Client: The target is the S1 motif domain of small ribosomal subunit protein bS1c from Porphyra purpurea: GDIVAGTIFSFELNGVLVDIGTPVSAYLPIQEVSSNQELNNFNSLNINDTREFFLLDYNVESRQLILSIR

The starting minibinder is: ELRRLLRRVRFDPDYRRAARVIRREYRRFRARPITDAAALTALINAFAQFQFQTNAASLVTDDPVQRRLAQRLVRALARVLRYYRRVLRRLRQ

Backbone model:
Amino acid sequence: GDIVAGTIFSFELNGVLVDIGTPVSAYLPIQEVSSNQELNNFNSLNINDTREFFLLDYNVESRQLILSIR
Amino acid sequence: ELRRLLRRVRFDPDYRRAARVIRREYRRFRARPITDAAALTALINAFAQFQFQTNAASLVTDDPVQRRLAQRLVRALARVLRYYRRVLRRLRQ
């Protein structure tokens, strides 16, 4: 998929809330951070960081765009 | 219990450094009445980020003892976060 830029603004137990400049909420699930190769991916995510994300899908139930950094 | 778990969960050096910061900030916030909403918001954000990092590490570690300790730490952080979020709501009235 597509690549979008986003700014991290909040952490939850199982994911990260990201602002991608749209009214629609964007969410990075914890499963989409880990490839089991890099613990550094978890430590590199900080509030107010702007970075690129893969856009995977839209979740109708949560009304969120689903991101990945695999 | 939180401070004990923060010493016992031992992942990479960066994680351990973050755990020491969390322990220090927890001690500081317990020592005085909480009156600064902005400071409390920053603390909540830091604890939530650390909880996420702890949960993430628990999912990828192959050490069952560390996994169980990390899961306990996640739950302890959840209790502390619920308390601080409640305090923040009162400060914002």
């Amino acid at each position: 998929g597509d690549i979008v830029a986003g700014t991290i603004f909040s952490f939850e137990l199982n994911g990260v809330l990201v602002d991608i400049g749209t009214p629609v909420s964007a969410y990075l699930p914890i499963q989409e951070v880990s490839s089991n190769q890099e613990l550094n991916n978890f430590n590199s995510l900080n509030i107010n960081d702007t970075r690129e994300f893969f856009l995977l899908d839209y979740n109708v139930e949560s009304r969120q765009l689903i991101l990945s950094i695999r | 219990e939180l401070r004990r778990l923060l010493r016992r969960v031992r992942f990479d050096p960066d994680y351990r450094r973050a755990a020491r910061v969390i322990r220090r900030e927890y001690r500081r916030f317990r020592a005085r009445p909480i009156t600064d909403a902005a400071a409390l918001t920053a603390l909540i954000n830091a604890f939530a980020q650390f909880q996420f990092q702890t949960n993430a590490a628990s999912l990828v570690t192959d050490d069952p003892v560390q996994r169980r300790l990390a899961q306990r730490l996640v739950r302890a952080l959840a209790r502390v976060l619920r308390y601080y979020r409640r305090v923040l709501r009162r400060l914002r009235q």

Where do they meet?

Consultant: Mainly along the binder's third helix. Binder Phe52 sits among target Phe11, Gly15, Val16, Ile30 and Phe42, while binder Gln49 and Asn55 hydrogen-bond to the flanking loops. All structures and binding changes here come from a prediction model's assessment of each variant, not from measurement.

Client: Binder Glu25 has no steady contact, while Gln49 touches target Phe11 and hydrogen-bonds to Asn46 and the Leu45 backbone. Do Glu25Arg and Gln49Arg hurt binding?

Consultant: No, they are predicted to help, and this candidate becomes the parent for further mutations. Arg49 keeps those contacts and also bonds to the target's Asn43 backbone. Its long reach and multiple hydrogen-bond donors plausibly suit this loop, though neither mutation is isolated.

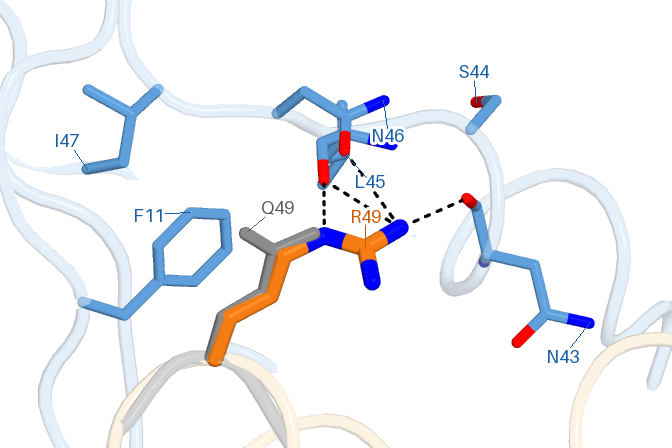
Gln49Arg by target Phe11, Asn43, Leu45 and Asn46, with the old side chain gray, the new orange and target residues blue. Throughout, dashed lines are the polar contacts of just the one model drawn; the text counts only contacts that most of the models share.

Client: Binder Arg49 holds that loop, and Leu59 rests on target Ile30. How do Arg49Lys and Leu59Gln look?

Consultant: Unremarkable, with predicted binding unchanged, so the parent stays. Lysine preserves the loop bonds, while Gln59 only grazes the target, suggesting that leucine's contact is dispensable.

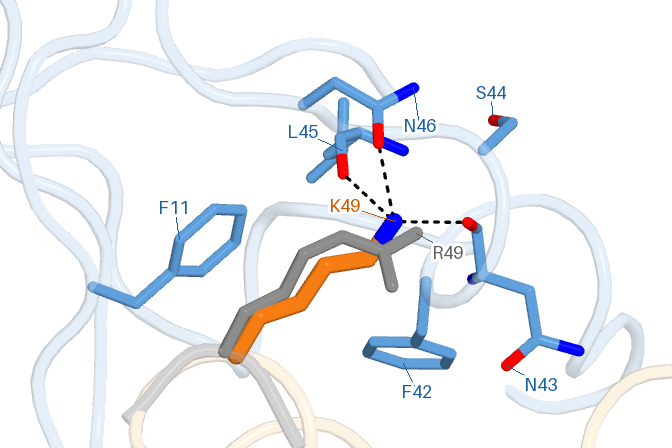
Arg49Lys by target Phe11, Asn43, Leu45 and Asn46.

Client: Binder Ala56 touches target Ile30 and Phe42, and Val60 meets target Gln37 and Leu39. What do Ala56Phe and Val60Tyr do to affinity?

Consultant: They leave predicted affinity about level, and neither is kept. Phe56 covers more surface and Tyr60 bonds to the target's Ser34 backbone, but lost bonds to target Asn43 may offset that.

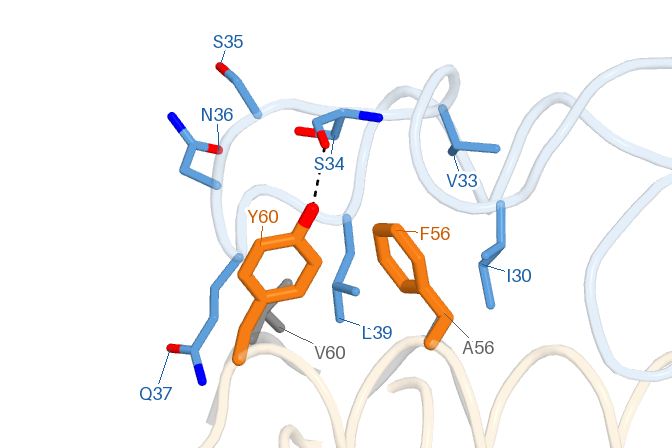
Ala56Phe and Val60Tyr near target Ile30, Ser34 and Gln37.

Client: Binder Asp14 skims target Asn40 and Asn43, and Phe52 fills the hydrophobic patch. What's the outcome of Asp14Gln with Phe52Asn?

Consultant: A large predicted reduction, so both are dropped. Gln14 stays peripheral. Asn52 finds backbone hydrogen bonds but loses target Val16, Ile30 and Leu45; a small amide probably cannot replace the ring's packing.

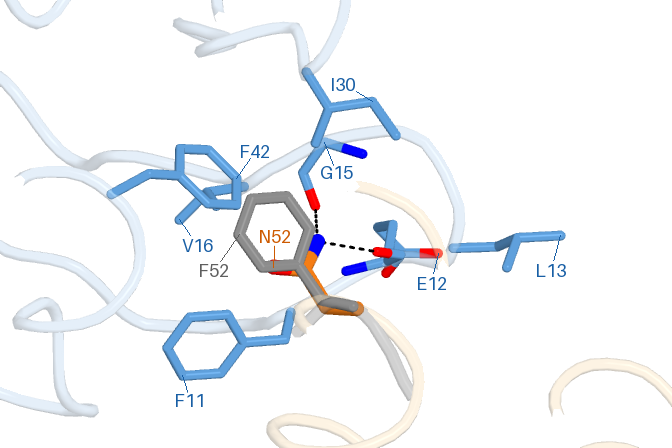
Phe52Asn among target Phe11, Val16, Ile30 and Phe42.

Client: Binder Asn45 lies against target Ile47, and Val60 against target Gln37 and Leu39. Do Asn45Trp and Val60Tyr hurt?

Consultant: No, modelled binding is essentially unchanged, and the parent stands. Trp45 still meets target Ile47, and Tyr60 meets target Gln37 and Phe42. These edges seem to accept bulk without rewarding it.

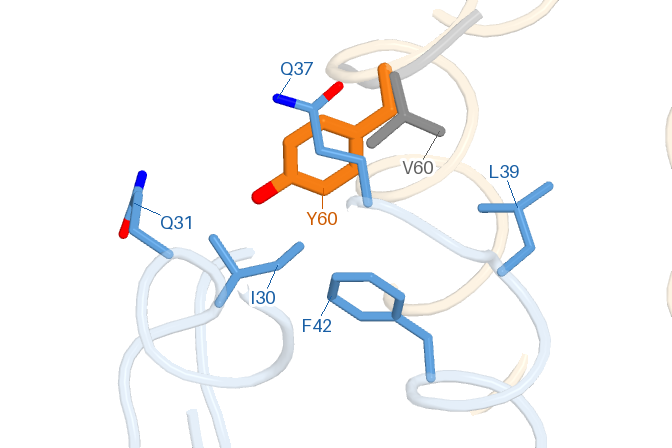
Val60Tyr near target Gln37, Leu39 and Phe42.

Client: Binder Arg49 bonds to one loop, while Asn55 bonds to target Asn14 and the Leu13 backbone in the other. How do Arg49Ser and Asn55Tyr look?

Consultant: Very poor; predicted binding deteriorates sharply, and the candidate is discarded. The model cannot place it reliably, so disruption of both polar anchors is only an inference.

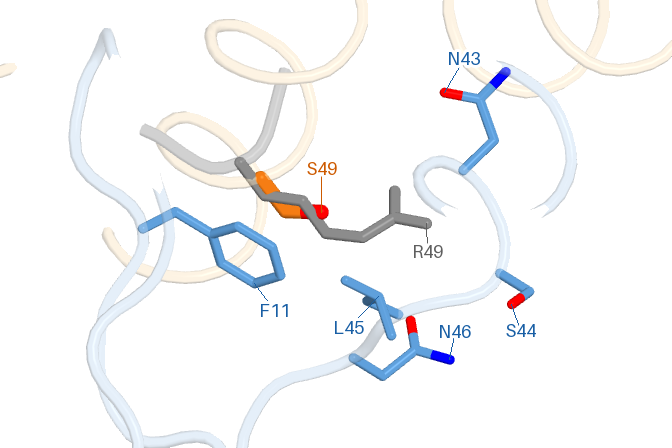
Arg49Ser by target Phe11, Asn43 and Asn46.

Client: Binder Ala18 in helix two and Gln71 in helix four lack steady target contacts. What do Ala18Pro and Gln71Arg do to affinity?

Consultant: They raise predicted affinity, giving a new parent. Neither new residue engages the target, and binder Asp12 loses target Leu39 and Asn43. The contacts don't explain the gain.

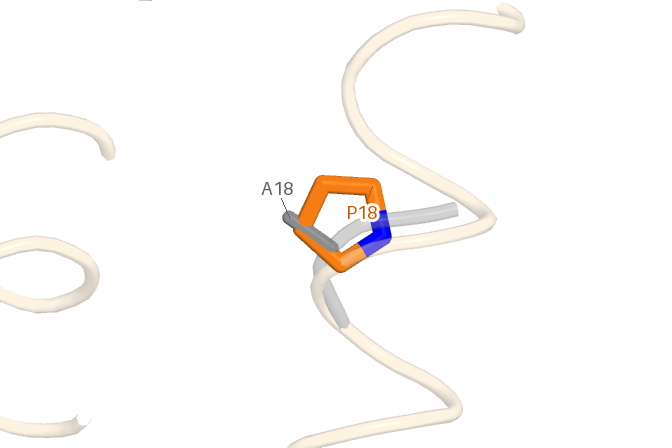
Ala18Pro, with no target residue close enough to draw.

Client: Binder Arg49 holds its loop, Gln51 touches target Leu13, and Gln53 bonds to target Asn43. What's the outcome of Arg49Leu, Gln51Phe and Gln53Asn?

Consultant: A steep reduction in computed binding; none is kept. The binder shifts, with Phe51 on target Glu12 and Leu13, and Asn53 on target Phe42. Leu49 retains target Phe11 but has no side-chain donors for the loop, a likely contributor.

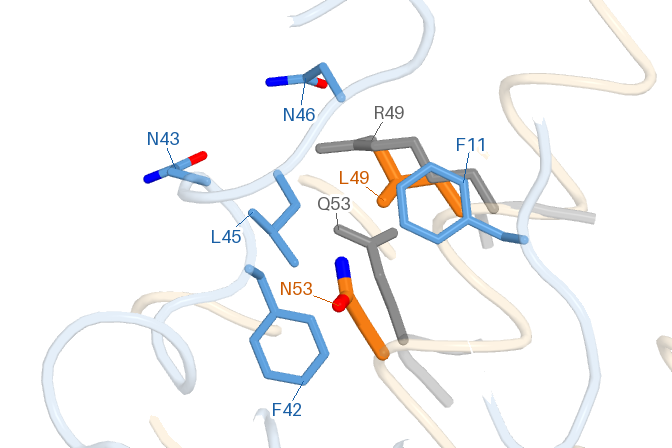
Arg49Leu and Gln53Asn near target Phe11, Phe42 and Asn43.

Client: Binder Arg49 and Asn55 each hydrogen-bond to a target loop. Do Arg49Lys and Asn55Leu hurt?

Consultant: Yes, predicted binding suffers badly, so the parent stays. Lys49 keeps its bonds, whereas Leu55 merely leans on target Leu13, Asn14 and Ile30. Since lysine is tolerated earlier, losing asparagine's hydrogen bonds is the likelier cause.

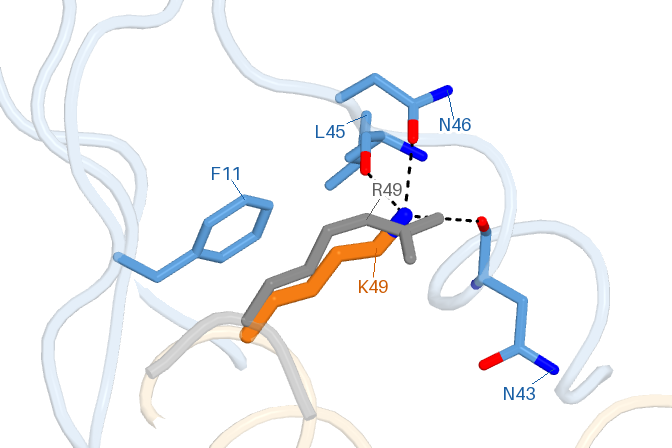
Arg49Lys beside target Phe11, Leu45 and Asn46.

Client: Binder Ala48 touches target Phe11, and Val74 in helix four touches target Leu13. How do Ala48Thr and Val74Pro look?

Consultant: Poor; modelled binding falls steeply, and both are dropped. The two contacts persist and offer no explanation. Proline may disturb the helix, or branched threonine may fit badly.

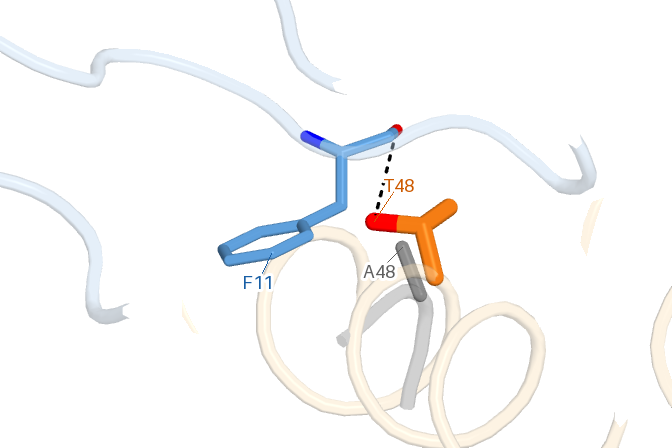
Ala48Thr against target Phe11.

Client: Binder Asp14 grazes target Asn40 and Asn43, Arg49 holds its loop, and Ala78 has no steady partner. What do Asp14Glu, Arg49Lys and Ala78Arg do to affinity?

Consultant: They leave it about the same in the prediction, so the parent remains. Glu14 reaches target Asn40 and bonds through its backbone to Asn43, apparently adding little. Lys49 preserves the loop bonds, and Arg78 stays unengaged.

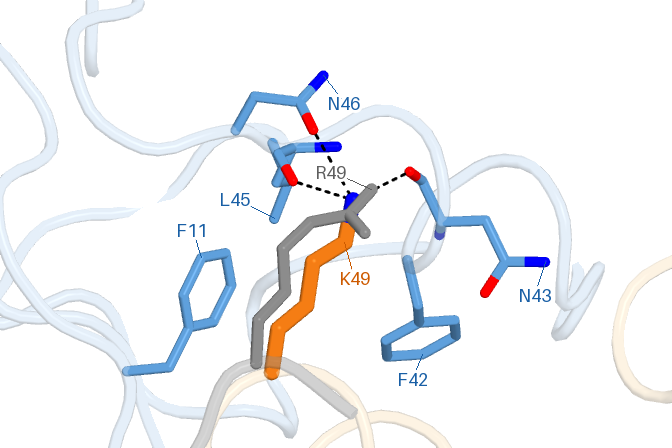
Arg49Lys near target Phe11, Phe42 and Asn46.

Client: Binder Arg49 and Asn55 anchor the loops, and Val60 touches target Gln37. What's the outcome of Arg49Asn, Asn55Val and Val60Asn?

Consultant: A large predicted reduction, and the candidate is dropped. No dependable binding arrangement emerges. Shortening one anchor while making the other nonpolar plausibly weakens both.

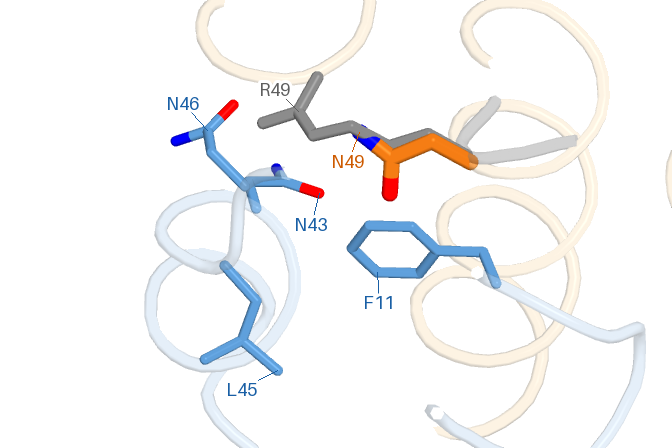
Arg49Asn overlaid on the parent's pose, by target Phe11, Leu45 and Asn46.

Client: Binder Gln53 bonds to target Asn43, and Val74 meets target Leu13. Do Gln53Val and Val74Phe hurt?

Consultant: Yes, they hurt predicted binding and aren't kept. Val53 touches target Leu39 and Asn43 without the hydrogen bond. Phe74 still meets target Leu13, but binder Gln51 and Asn55 stop packing there, perhaps crowded by the ring.

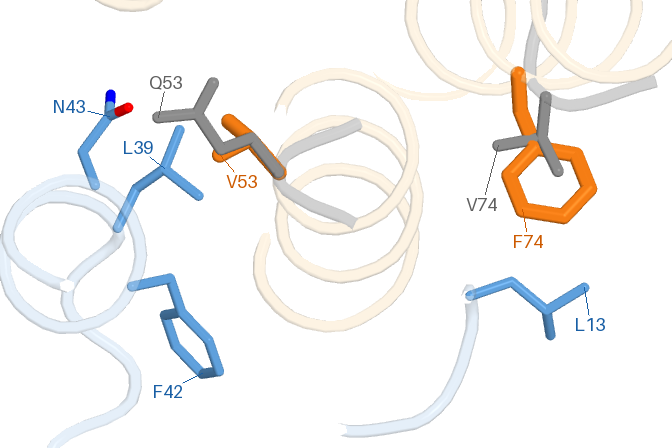
Gln53Val and Val74Phe near target Leu13, Leu39 and Asn43.

Client: Binder Phe52 occupies the central patch, and Ala57 touches target Leu39. How do Phe52Leu and Ala57Gly look?

Consultant: Poor; computed binding deteriorates, and the parent stands. Leu52 loses target Phe11, Val16 and Leu45, suggesting that size and shape matter alongside hydrophobicity. Gly57 hardly reaches target Leu39 and may also loosen the helix.

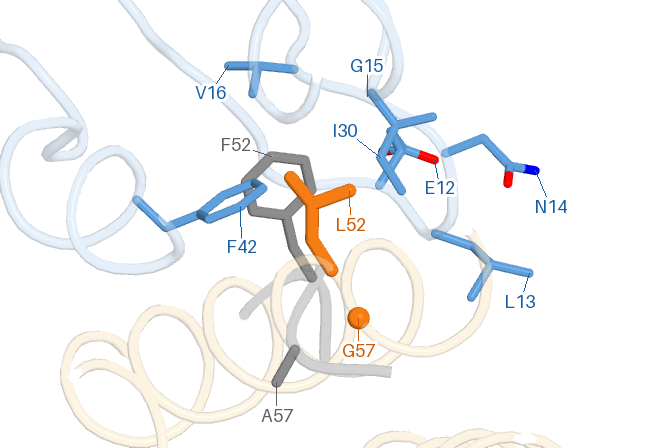
Phe52Leu and Ala57Gly near target Val16, Ile30 and Phe42.

Client: Binder Arg25 has no steady contact, while Arg49 bonds to target Asn43, Leu45 and Asn46. What do Arg25Glu and Arg49Lys do to affinity?

Consultant: They leave predicted affinity essentially alone, so the parent is retained. Glu25 is unengaged, and Lys49 still bonds to target Leu45 and Asn46. This hints that the first candidate's gain owes more to position 49 than to 25.

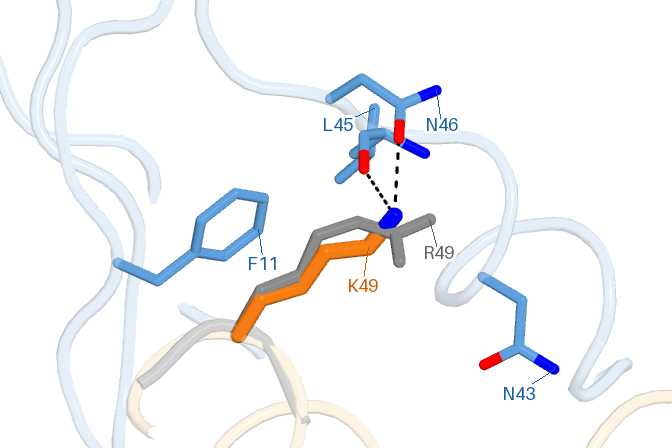
Arg49Lys beside target Asn43, Leu45 and Asn46.

Client: In helix one, binder Arg10 lacks a steady partner and the binder's own Phe11 brushes target Leu39. Binder Gln53 bonds to target Asn43. What's the outcome of Arg10Ala, Phe11Lys and Gln53Asn?

Consultant: A predicted improvement, making this the parent. Ala10 and Lys11 make no steady contact, but the binder shifts. Its Tyr15, Pro18 and Asn53 gather around target Phe42, which leaves binder Phe52, and Arg49 trades the target's Asn43 backbone for that of Phe42. Enclosing that ring may help, though Gln53Asn also appears in a much poorer candidate and cannot take sole credit.

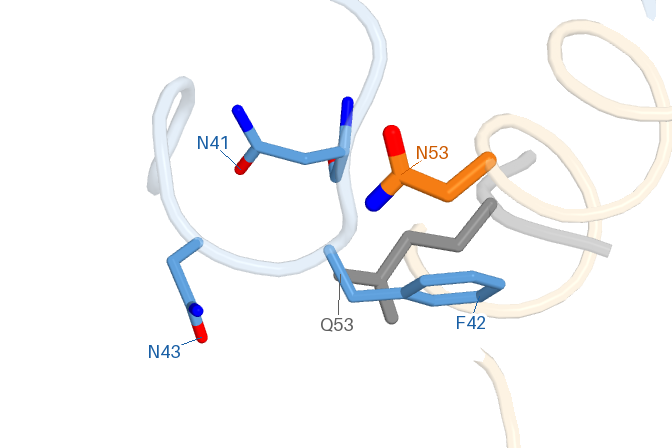
Gln53Asn by target Asn41, Phe42 and Asn43.

Client: Binder Asp14 now grazes target Phe42, and Arg49 bonds to target Phe42, Leu45 and Asn46. Do Asp14Glu and Arg49Lys hurt?

Consultant: Yes, predicted binding weakens, so both are dropped. Glu14 has no steady contact, Lys49 bonds to target Asn43 instead of Asn46, and binder Tyr15, Pro18 and Phe50 lose target Phe42. Mutations tolerated earlier apparently suit this arrangement less well.

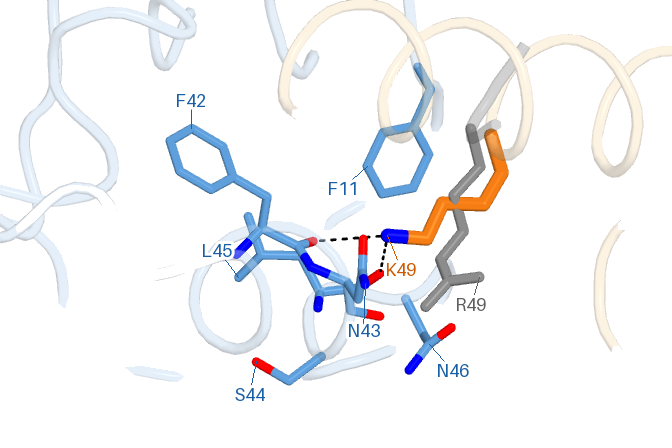
Arg49Lys near target Phe42, Asn43 and Asn46.

Client: Binder Phe52 touches target Phe11, Gly15, Val16, Ile30 and Val33, and Asn55 bonds to target Leu13 and Asn14. How do Phe52Gln and Asn55Tyr look?

Consultant: Very poor; expected binding drops sharply, and the parent stays. The candidate's placement is uncertain, but it probably sacrifices both central packing and the neighboring hydrogen bonds.

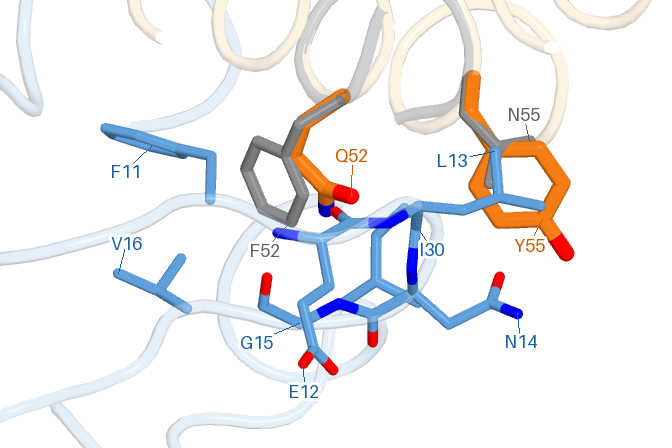
Phe52Gln and Asn55Tyr overlaid on the parent's pose, near target Phe11, Leu13, Asn14 and Ile30.

Client: Binder Arg49 holds its loop, and Ala56 touches target Ile30 and Ser34, with a backbone bond to Asn40. What do Arg49Gly and Ala56Ile do to affinity?

Consultant: They greatly reduce predicted affinity, and neither is kept. Gly49 loses the loop bonds and scarcely meets target Phe11. Ile56 adds packing against target Val33 and Asn40, which seemingly cannot compensate.

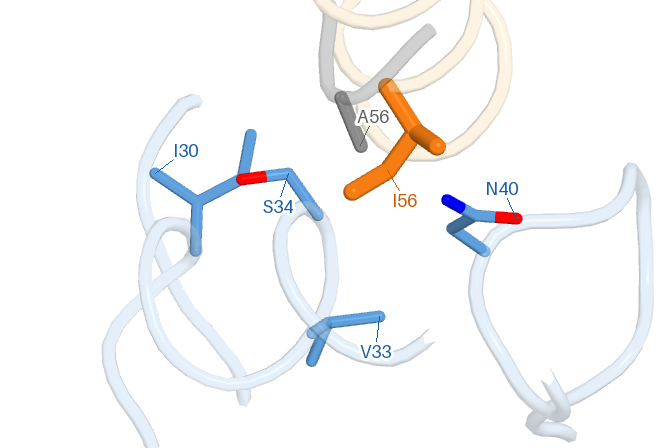
Ala56Ile among target Ile30, Val33, Ser34 and Asn40.

Client: Which design is best overall?

Consultant: The one carrying Arg10Ala, Phe11Lys, Ala18Pro, Glu25Arg, Gln49Arg, Gln53Asn and Gln71Arg. It has a confidently modelled interface and is predicted to bind far better than the start: ELRRLLRRVAKDPDYRRPARVIRRRYRRFRARPITDAAALTALINAFARFQFNTNAASLVTDDPVQRRLARRLVRALARVLRYYRRVLRRLRQ

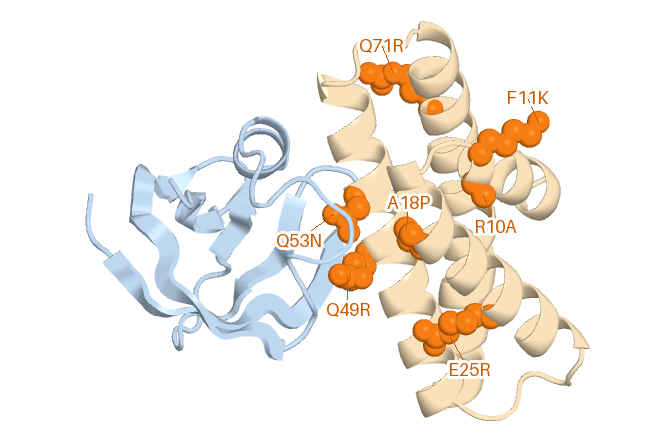
The final complex, with the target pale blue, the binder pale orange and side chains differing from the start as orange spheres.

Client: What does this target want from a binder?

Consultant: The predictions favor a helix with an aromatic center between two polar anchors. Binder Phe52 covers the patch around target Phe11, Val16 and Ile30. Asn55 supplies a compact amide for target Leu13 and Asn14. Position 49 needs a long hydrogen-bond donor for the loop around target Leu45 and Asn46, with arginine the safer choice in the final arrangement. There, binder Tyr15, Pro18, Phe50 and Asn53 also surround target Phe42.

The predictions disfavor candidates with short or nonpolar residues at binder position 49, smaller or polar ones at 52, or hydrophobic or aromatic ones at 55, and they urge caution at 48 and 74. Extra bulk at 45, 56 and 60 brings no evident benefit. Because the mutations come in combinations, each of these preferences is an inference.